# Side-chain swaps in a minibinder against a bacterial Fido domain-containing protein

The starting design is an 84-residue helical minibinder that rests mainly its second and third helices against a largely helical face of a bacterial Fido domain-containing protein.

Target: MKVEYLELEDVIELHDQALKDFGGIQGREPGKLEAKLALPMSGYGDFERYPSIEEKASVYLYEMASGHCFSDGNKRTSFLSTFTFLDLNGFDLVVEDEEVYRFVLSVANDKTRPPFEEVVLWIRKHTHKRFDIHANKE

Starting design: MKEIEEILDRLEKEGRGLAKVVFKIALKKAPKDPPKDVALELLVRALKYVRAAFQDNPEKVKALSEGIAEAERLRDKAFEERVQ

Predicted starting complex, target first:
Amino acid sequence: MKVEYLELEDVIELHDQALKDFGGIQGREPGKLEAKLALPMSGYGDFERYPSIEEKASVYLYEMASGHCFSDGNKRTSFLSTFTFLDLNGFDLVVEDEEVYRFVLSVANDKTRPPFEEVVLWIRKHTHKRFDIHANKE
Amino acid sequence: MKEIEEILDRLEKEGRGLAKVVFKIALKKAPKDPPKDVALELLVRALKYVRAAFQDNPEKVKALSEGIAEAERLRDKAFEERVQ
Repeated sequence: MKVEYLELEDVIELHDQALKDFGGIQGREPGKLEAKLALPMSGYGDFERYPSIEEKASVYLYEMASGHCFSDGNKRTSFLSTFTFLDLNGFDLVVEDEEVYRFVLSVANDKTRPPFEEVVLWIRKHTHKRFDIHANKE
Repeated sequence: MKEIEEILDRLEKEGRGLAKVVFKIALKKAPKDPPKDVALELLVRALKYVRAAFQDNPEKVKALSEGIAEAERLRDKAFEERVQ
């Protein structure tokens, strides 16, 4: 099954709209965003560093929330990018909105950021593959 | 898909334009010309993700919750019409 990755243009549009909706200072580090967006597809030949959808989603969340690709709006951009990536690949994040918000705040904050492995566990705990319930009729 | 556009345009006017951007990304990756109930399901998901992003703003949460409920009703109606 082919993985649907986020495109640079889509992430920039998410960020630009986040600034319109929430306010903040426009600004982007040249090349930093492109480098972060390439990380979920890391590997060589048949080897993938992050083989599962949940691991790839965790890379988006972790690297974009902590990576300072933008002057403002990194938290919300990382958040929506992660959820959009999961949705494109047929996964639902099943968790209360407030818990999601708090978890993403903790990842975005240098003092509270959990290790990457804990981000993966959190994503796995709360994501479920779609289609098993809707498409099958018993 | 006028109903989808109406919901998104209303939300954008009230400072919730992220809903339109998230929905656009999802629709771009969906199969061409999806059934109405499928497009509305994409909208429901987009609105829920955006609502989570606005958790520190009760008025925006309320408006998004109302949009979600409207989209869910339209989705369910369209699904029933498609499957009879």

Binder helix 2 lays Leu18, Val21 and Ile25 around target Leu14, with lysines reaching nearby acidic residues. Helix 3 covers target Phe79, Leu80 and Phe83 with Tyr49, Ala52 and Ala53.

All structures and binding changes here come from computation, not measurement. Each step modifies the best design so far, called the reference, and is compared with it.

## Step 1: Asn57→Ser

Binder Asn57 sits in a loop with no lasting target contact. Predicted binding is about the same with serine, which also makes none, and the starting design remains the reference.

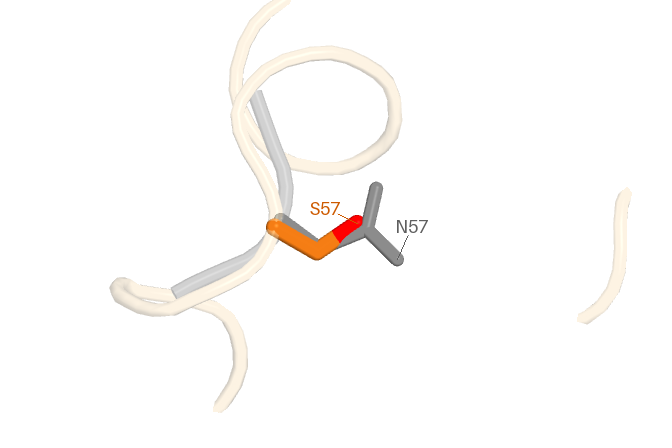
Asn57→Ser, with the old side chain gray and the new one orange; target residues, otherwise blue, are too distant to appear. The close-ups each come from a single predicted structure, whose polar contacts are dashed; only those that persist from model to model count as bonds in the text.

## Step 2: Arg16→Asn, Val21→Ala and Val22→Met

Loop residue Arg16 grazes target Asp21. On helix 2, Val21 rests against target Glu13, Leu14 and Gln17, while Val22 brushes Leu14 and Thr84. The set leaves predicted binding level and is dropped.

Met22 packs against target Leu14 and Leu80, but Ala21 makes little contact and binder Lys24 loses its salt bridge. Gains and losses may cancel.

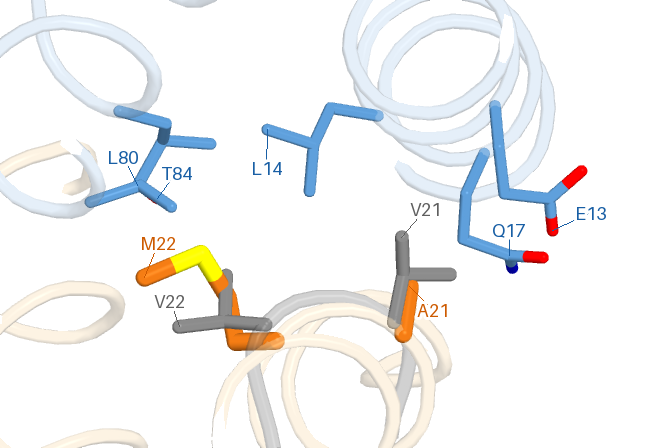
Val21→Ala and Val22→Met beside target Glu13, Leu14, Gln17 and Leu80.

## Step 3: Lys29→Leu

Lys29, on helix 2, forms salt bridges with target Glu4 and Glu7 and touches Leu88. The swap is predicted to weaken binding, so lysine stays.

Leucine touches target Glu4 and Leu88 without pairing charges. Either the lost bridges or a bulky nonpolar group beside the acids could be responsible.

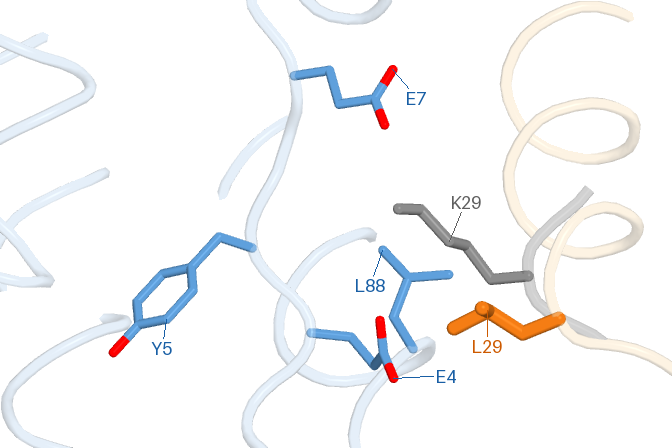
Lys29→Leu beside target Glu4, Glu7 and Leu88.

## Step 4: Lys29→Asn

The same bridging lysine becomes a short, polar residue. Modelled binding hardly moves, and the reference stands.

Asparagine touches only target Leu88. Since it also loses both bridges, leucine's penalty more likely reflects its shape or nonpolar bulk.

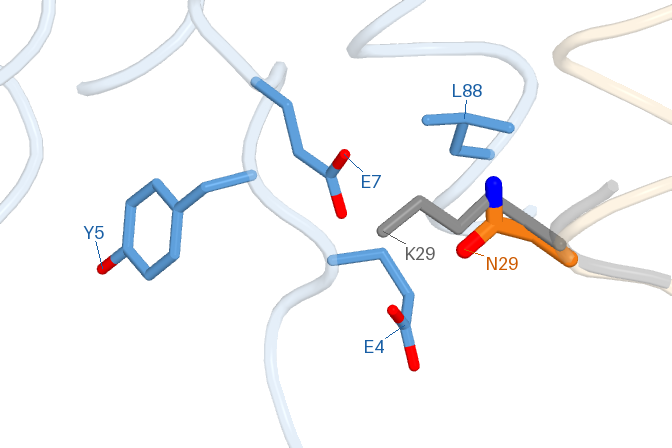
Lys29→Asn beside target Glu4, Glu7 and Leu88.

## Step 5: Leu18→His

Leu18, on helix 2, nestles among target Leu14, Gln17, Ala18, Asp21, Phe22 and Leu80. The swap is predicted to be neutral and is not kept.

Histidine packs less widely but hydrogen-bonds to the backbone of target Leu14 and Ala18, perhaps offsetting the binder's lost hydrogen bonds to target Asp21.

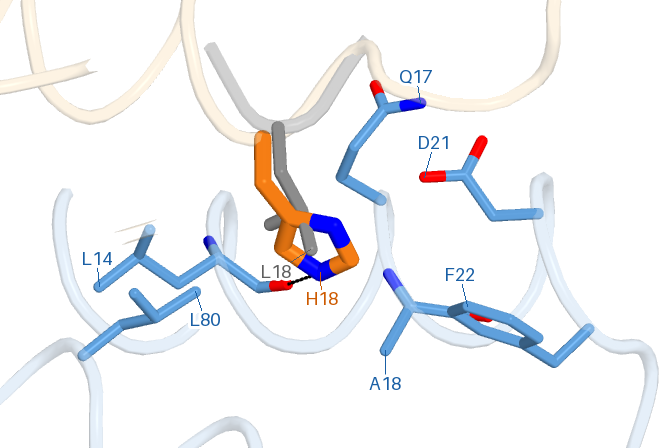
Leu18→His among target Leu14, Gln17, Ala18 and Asp21.

## Step 6: Lys28→Arg

Lys28, on helix 2, pairs with target Glu7 and Asp10. Computed binding is similar with arginine, so lysine remains. Arginine bridges only to Asp10, suggesting that the Glu7 pairing adds little.

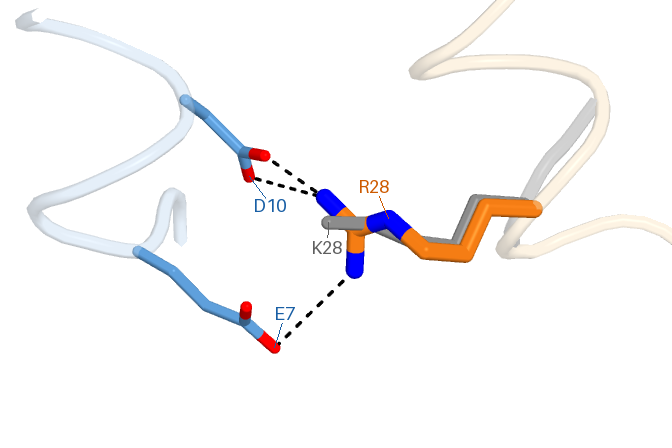
Lys28→Arg with target Glu7 and Asp10.

## Step 7: Arg16→Ala

Arg16, in the loop before helix 2, only skims target Asp21. Alanine is predicted to strengthen binding, and this variant becomes the reference.

Ala16 also skims Asp21, so the contacts do not explain the gain. An effect on the loop's conformation is one possibility.

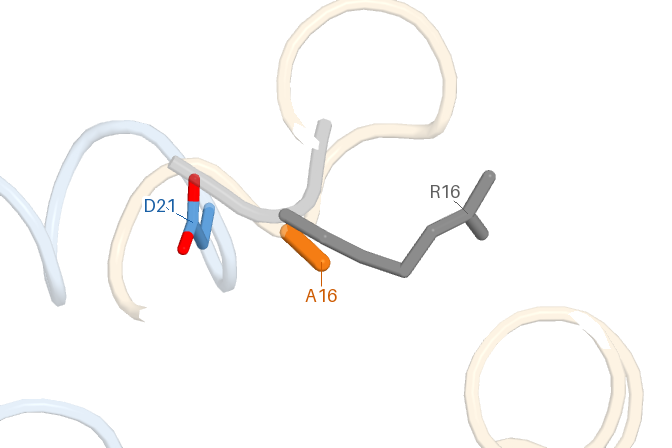
Arg16→Ala near target Asp21.

## Step 8: Val21→Tyr, Ile25→Val and Arg51→Glu

Val21 and Ile25 both touch target Leu14, with Ile25 also reaching Asp10, Thr84 and Leu88. On helix 3, Arg51 pairs with target Asp97. Together the swaps are predicted to weaken binding greatly, and all are discarded.

Neither Tyr21 nor Val25 packs against target Leu14, Glu51 puts a negative charge beside target Asp97, and binder Asp56 loses its hold on target Tyr101. Poorer packing and repulsion are both plausible, but no single swap can be blamed.

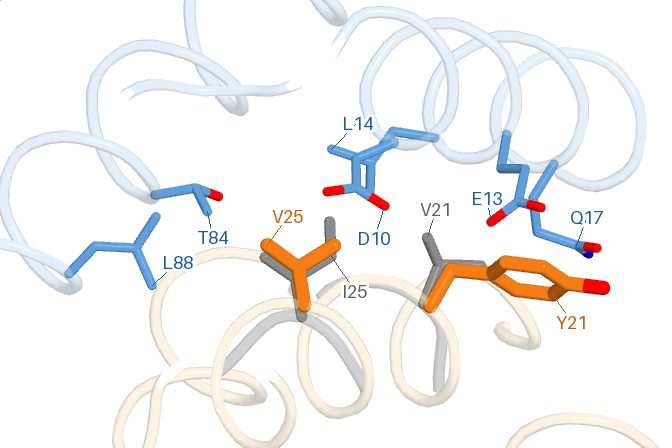
Val21→Tyr and Ile25→Val with target Asp10, Glu13, Leu14 and Thr84.

## Step 9: Val22→Ile

In the current reference, Val22 touches target Leu80. Predicted binding holds steady, and valine stays. Isoleucine meets target Leu14 instead, while binder Ile25 loses that contact, so packing seems merely redistributed.

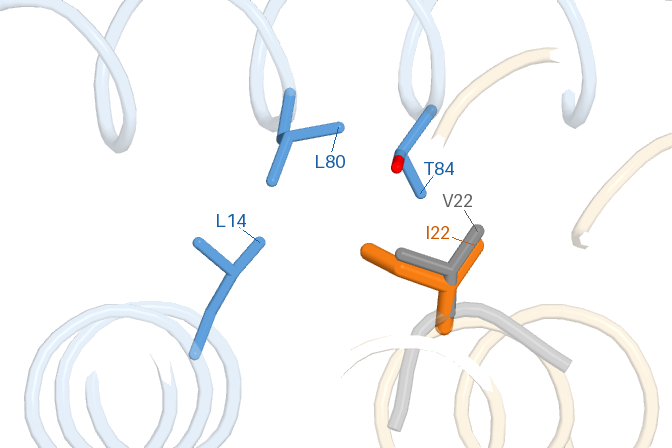
Val22→Ile near target Leu14, Leu80 and Thr84.

## Step 10: Tyr49→Ile

Tyr49, on helix 3, lies against target Phe83 and Asp87 and hydrogen-bonds to the latter. The swap is predicted to strengthen binding and is carried forward.

Isoleucine keeps both packing partners, although the hydrogen bond disappears, as does binder Arg45's salt bridge to Asp87. A compact hydrophobic side chain may fit beside Phe83 well enough to outweigh polar contacts that compete with water.

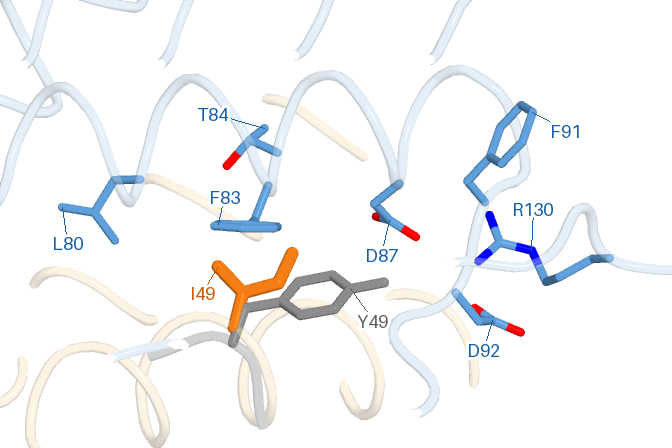
Tyr49→Ile with target Phe83, Asp87 and their neighbors.

## Step 11: Lys29→Ala

Lys29 still bridges to target Glu4 and Glu7. Trimming it makes little predicted difference, and the reference is unchanged. Alanine retains only the contact with target Leu88, again suggesting that the bridges are dispensable.

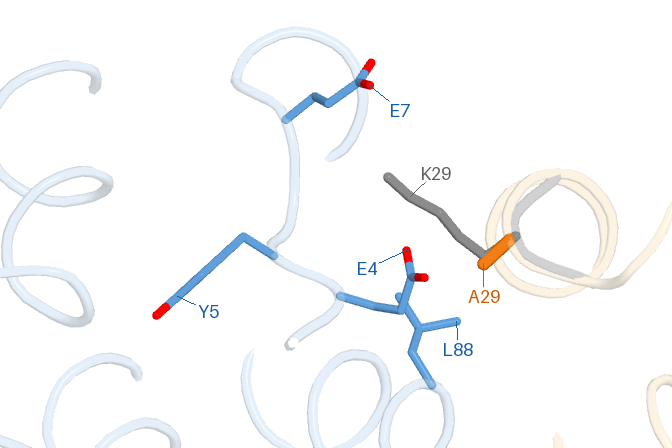
Lys29→Ala beside target Glu4, Glu7 and Leu88.

## Step 12: Ala26→Leu, Val38→Glu and Phe54→Ser

Ala26, on helix 2, scarcely reaches target Asp87 and Leu88. On helix 3, Val38 has no stable contact, while Phe54 leans on target Asp21 and Phe22. The combination is predicted to strengthen binding, and all three swaps enter the reference.

Leu26 now packs against target Asp87 and Leu88, and binder Arg45 regains its salt bridge. Ser54 makes little contact, and binder Lys60 packs against target Asp21 and Phe22 as binder Leu18 stops doing so. Filling the space at position 26 may help, but its effect is not isolated.

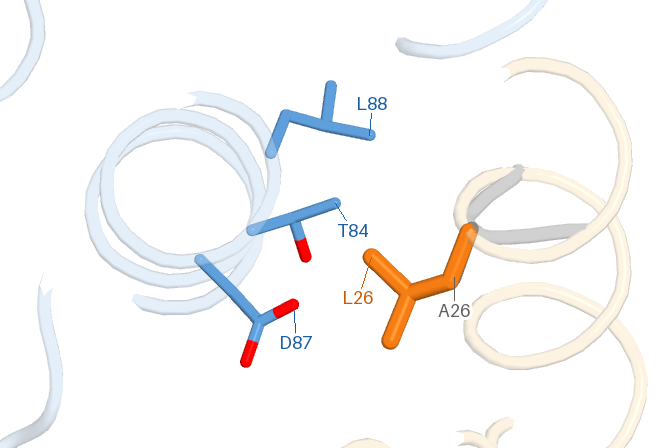
Ala26→Leu with target Thr84, Asp87 and Leu88.

## Step 13: Gln55→His

Loop residue Gln55 lies against target Asp97, Glu98 and Tyr101. Binding is expected to stay about the same, so glutamine remains. Histidine preserves the Glu98 and Tyr101 contacts, which apparently suffice.

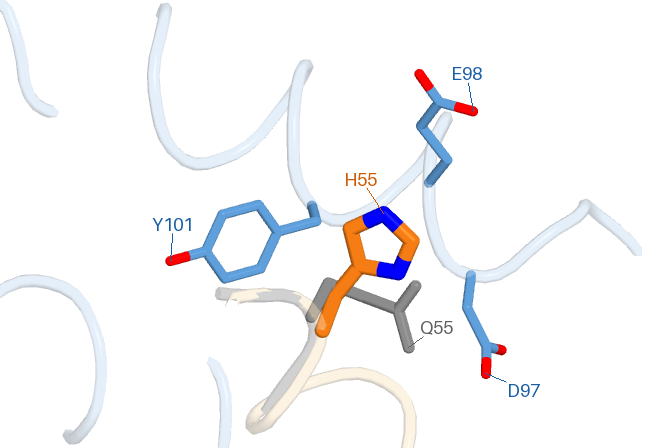
Gln55→His with target Asp97, Glu98 and Tyr101.

## Step 14: Lys29→Ala

This swap recurs with Leu26 nearby, again removing the bridges to target Glu4 and Glu7. It is computed to be neutral and is not adopted. Alanine now only brushes target Glu4 and Leu88, so even packing here seems optional.

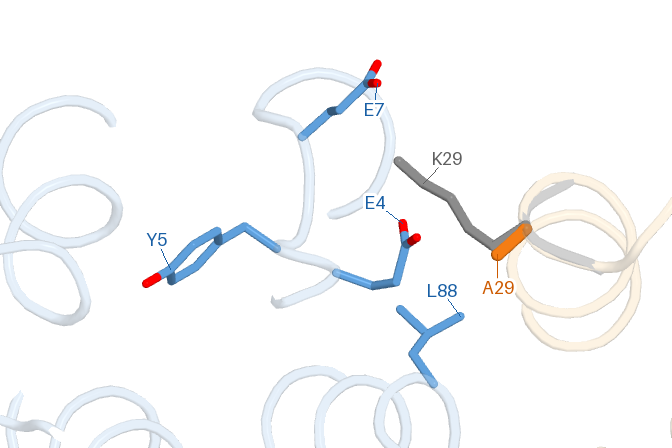
Lys29→Ala near target Glu4, Tyr5, Glu7 and Leu88.

## Step 15: Glu38→Val

Glu38, which has no steady target partner, reverts to valine. Predicted binding is essentially unchanged, and glutamate stays. Valine has no partner either, so the gain in step 12 probably comes from Leu26, Ser54 or both.

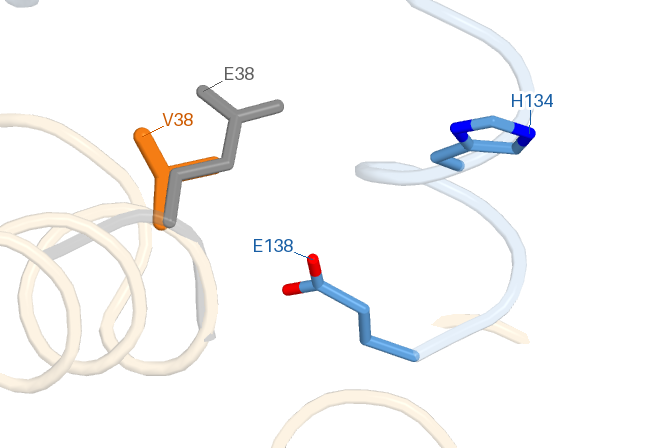
Glu38→Val with target His134 and Glu138.

## Step 16: Val21→Arg, Lys28→Phe and Gln55→Phe

Val21 touches target Glu13, Leu14 and Gln17; Lys28 bridges to target Glu7 and Asp10; Gln55 meets target Asp97, Glu98 and Tyr101. Modelled binding comes out about even, and the set is left behind.

Arg21 keeps only target Gln17, Phe28 loses steady contact, and Phe55 retains glutamine's partners. The contacts do not show why these losses are tolerated.

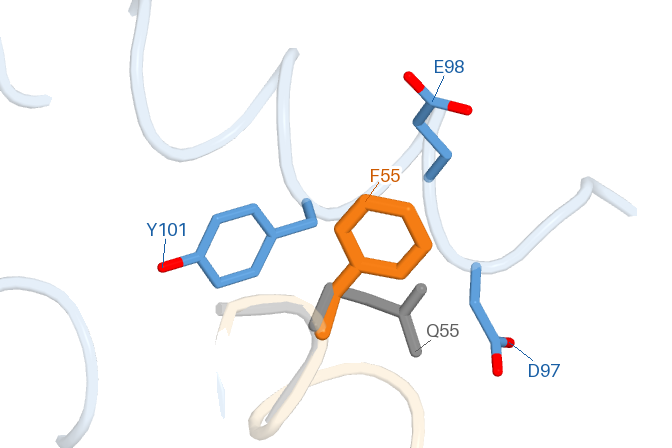
Gln55→Phe with target Asp97, Glu98 and Tyr101.

## Step 17: Glu59→Thr

Glu59, on helix 4, makes no persistent target contact. Threonine has no appreciable predicted effect and is not kept. It likewise stays clear of the target.

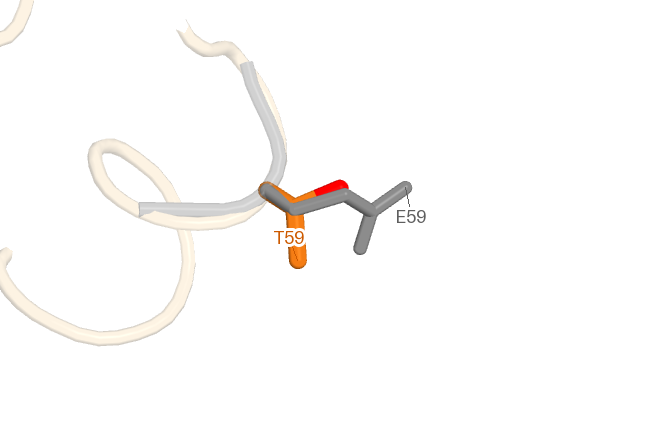
Glu59→Thr, with no target residue close enough to draw.

## Step 18: Ala53→Phe

Ala53, on helix 3, tucks against target Phe79 and Leu80, and its backbone hydrogen-bonds to target Arg76. Phenylalanine is predicted to weaken binding, so alanine stays.

The ring reaches target Lys75, Arg76, Phe79, Tyr101 and Val104, but the hydrogen bond and Leu80 contact vanish. Its bulk probably keeps the helix from seating closely.

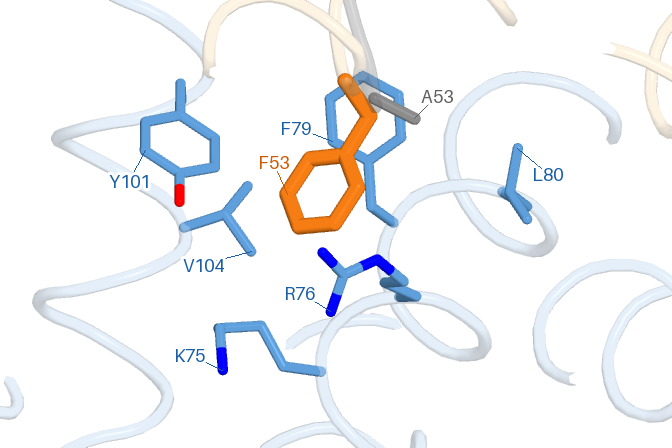
Ala53→Phe among target Arg76, Phe79, Leu80 and Tyr101.

## Step 19: Arg82→Lys

Arg82, on helix 4, has no regular target contact. Predicted binding is comparable with lysine, and the reference holds. Lysine makes no steady contact either, and binder Lys28 loses its bridge to target Glu7 at no evident cost.

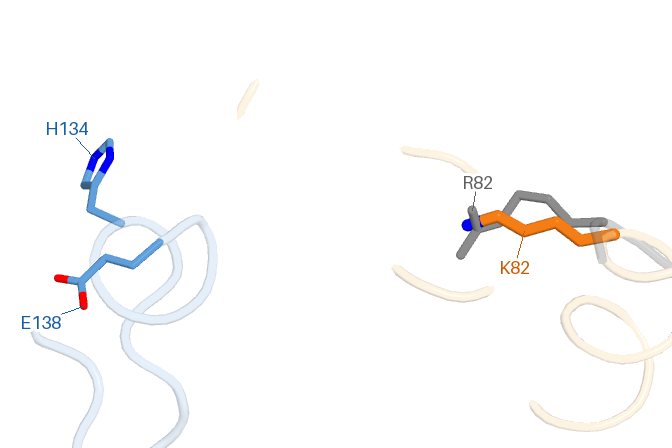
Arg82→Lys with target His134 and Glu138.

## The final design and what the target wants

The best design is the reference from step 12, carrying Arg16→Ala, Ala26→Leu, Val38→Glu, Tyr49→Ile and Phe54→Ser. It is predicted to bind far more strongly than the start, with a confidently modelled interface.

Final design: MKEIEEILDRLEKEGAGLAKVVFKILLKKAPKDPPKDEALELLVRALKIVRAASQDNPEKVKALSEGIAEAERLRDKAFEERVQ

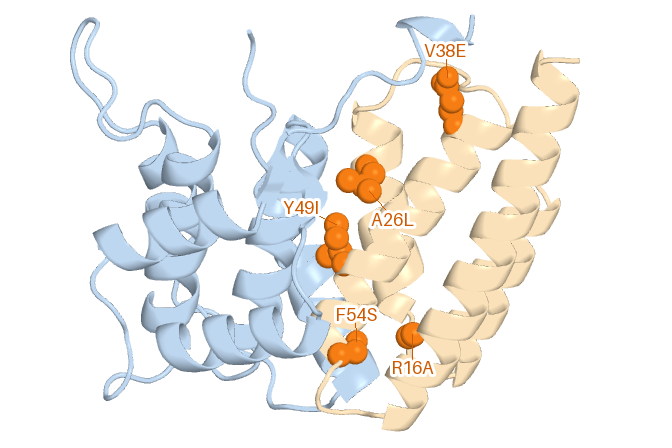
The final complex, with the target pale blue, the binder pale orange and side chains that differ from the start as orange spheres.

The predictions favor a hydrophobic center of well-fitted side chains: binder Leu18, Val21 and Ile25 around target Leu14, isoleucine over tyrosine at 49 against target Phe83, and small Ala52 and Ala53 against target Phe79. They also favor alanine at 16, and Leu26 together with Ser54. Position 18 tolerates histidine.

Around that center, binder Lys24, Lys28, Lys29, Arg45 and Arg51 meet target acids, and binder Asp56 holds target Arg76 and Tyr101. Not every bridge appears necessary, since position 29 accepts alanine or asparagine.

The predictions disfavor a bulky ring at 53, leucine at 29, and the combination of thinner packing on target Leu14 with an acid facing target Asp97.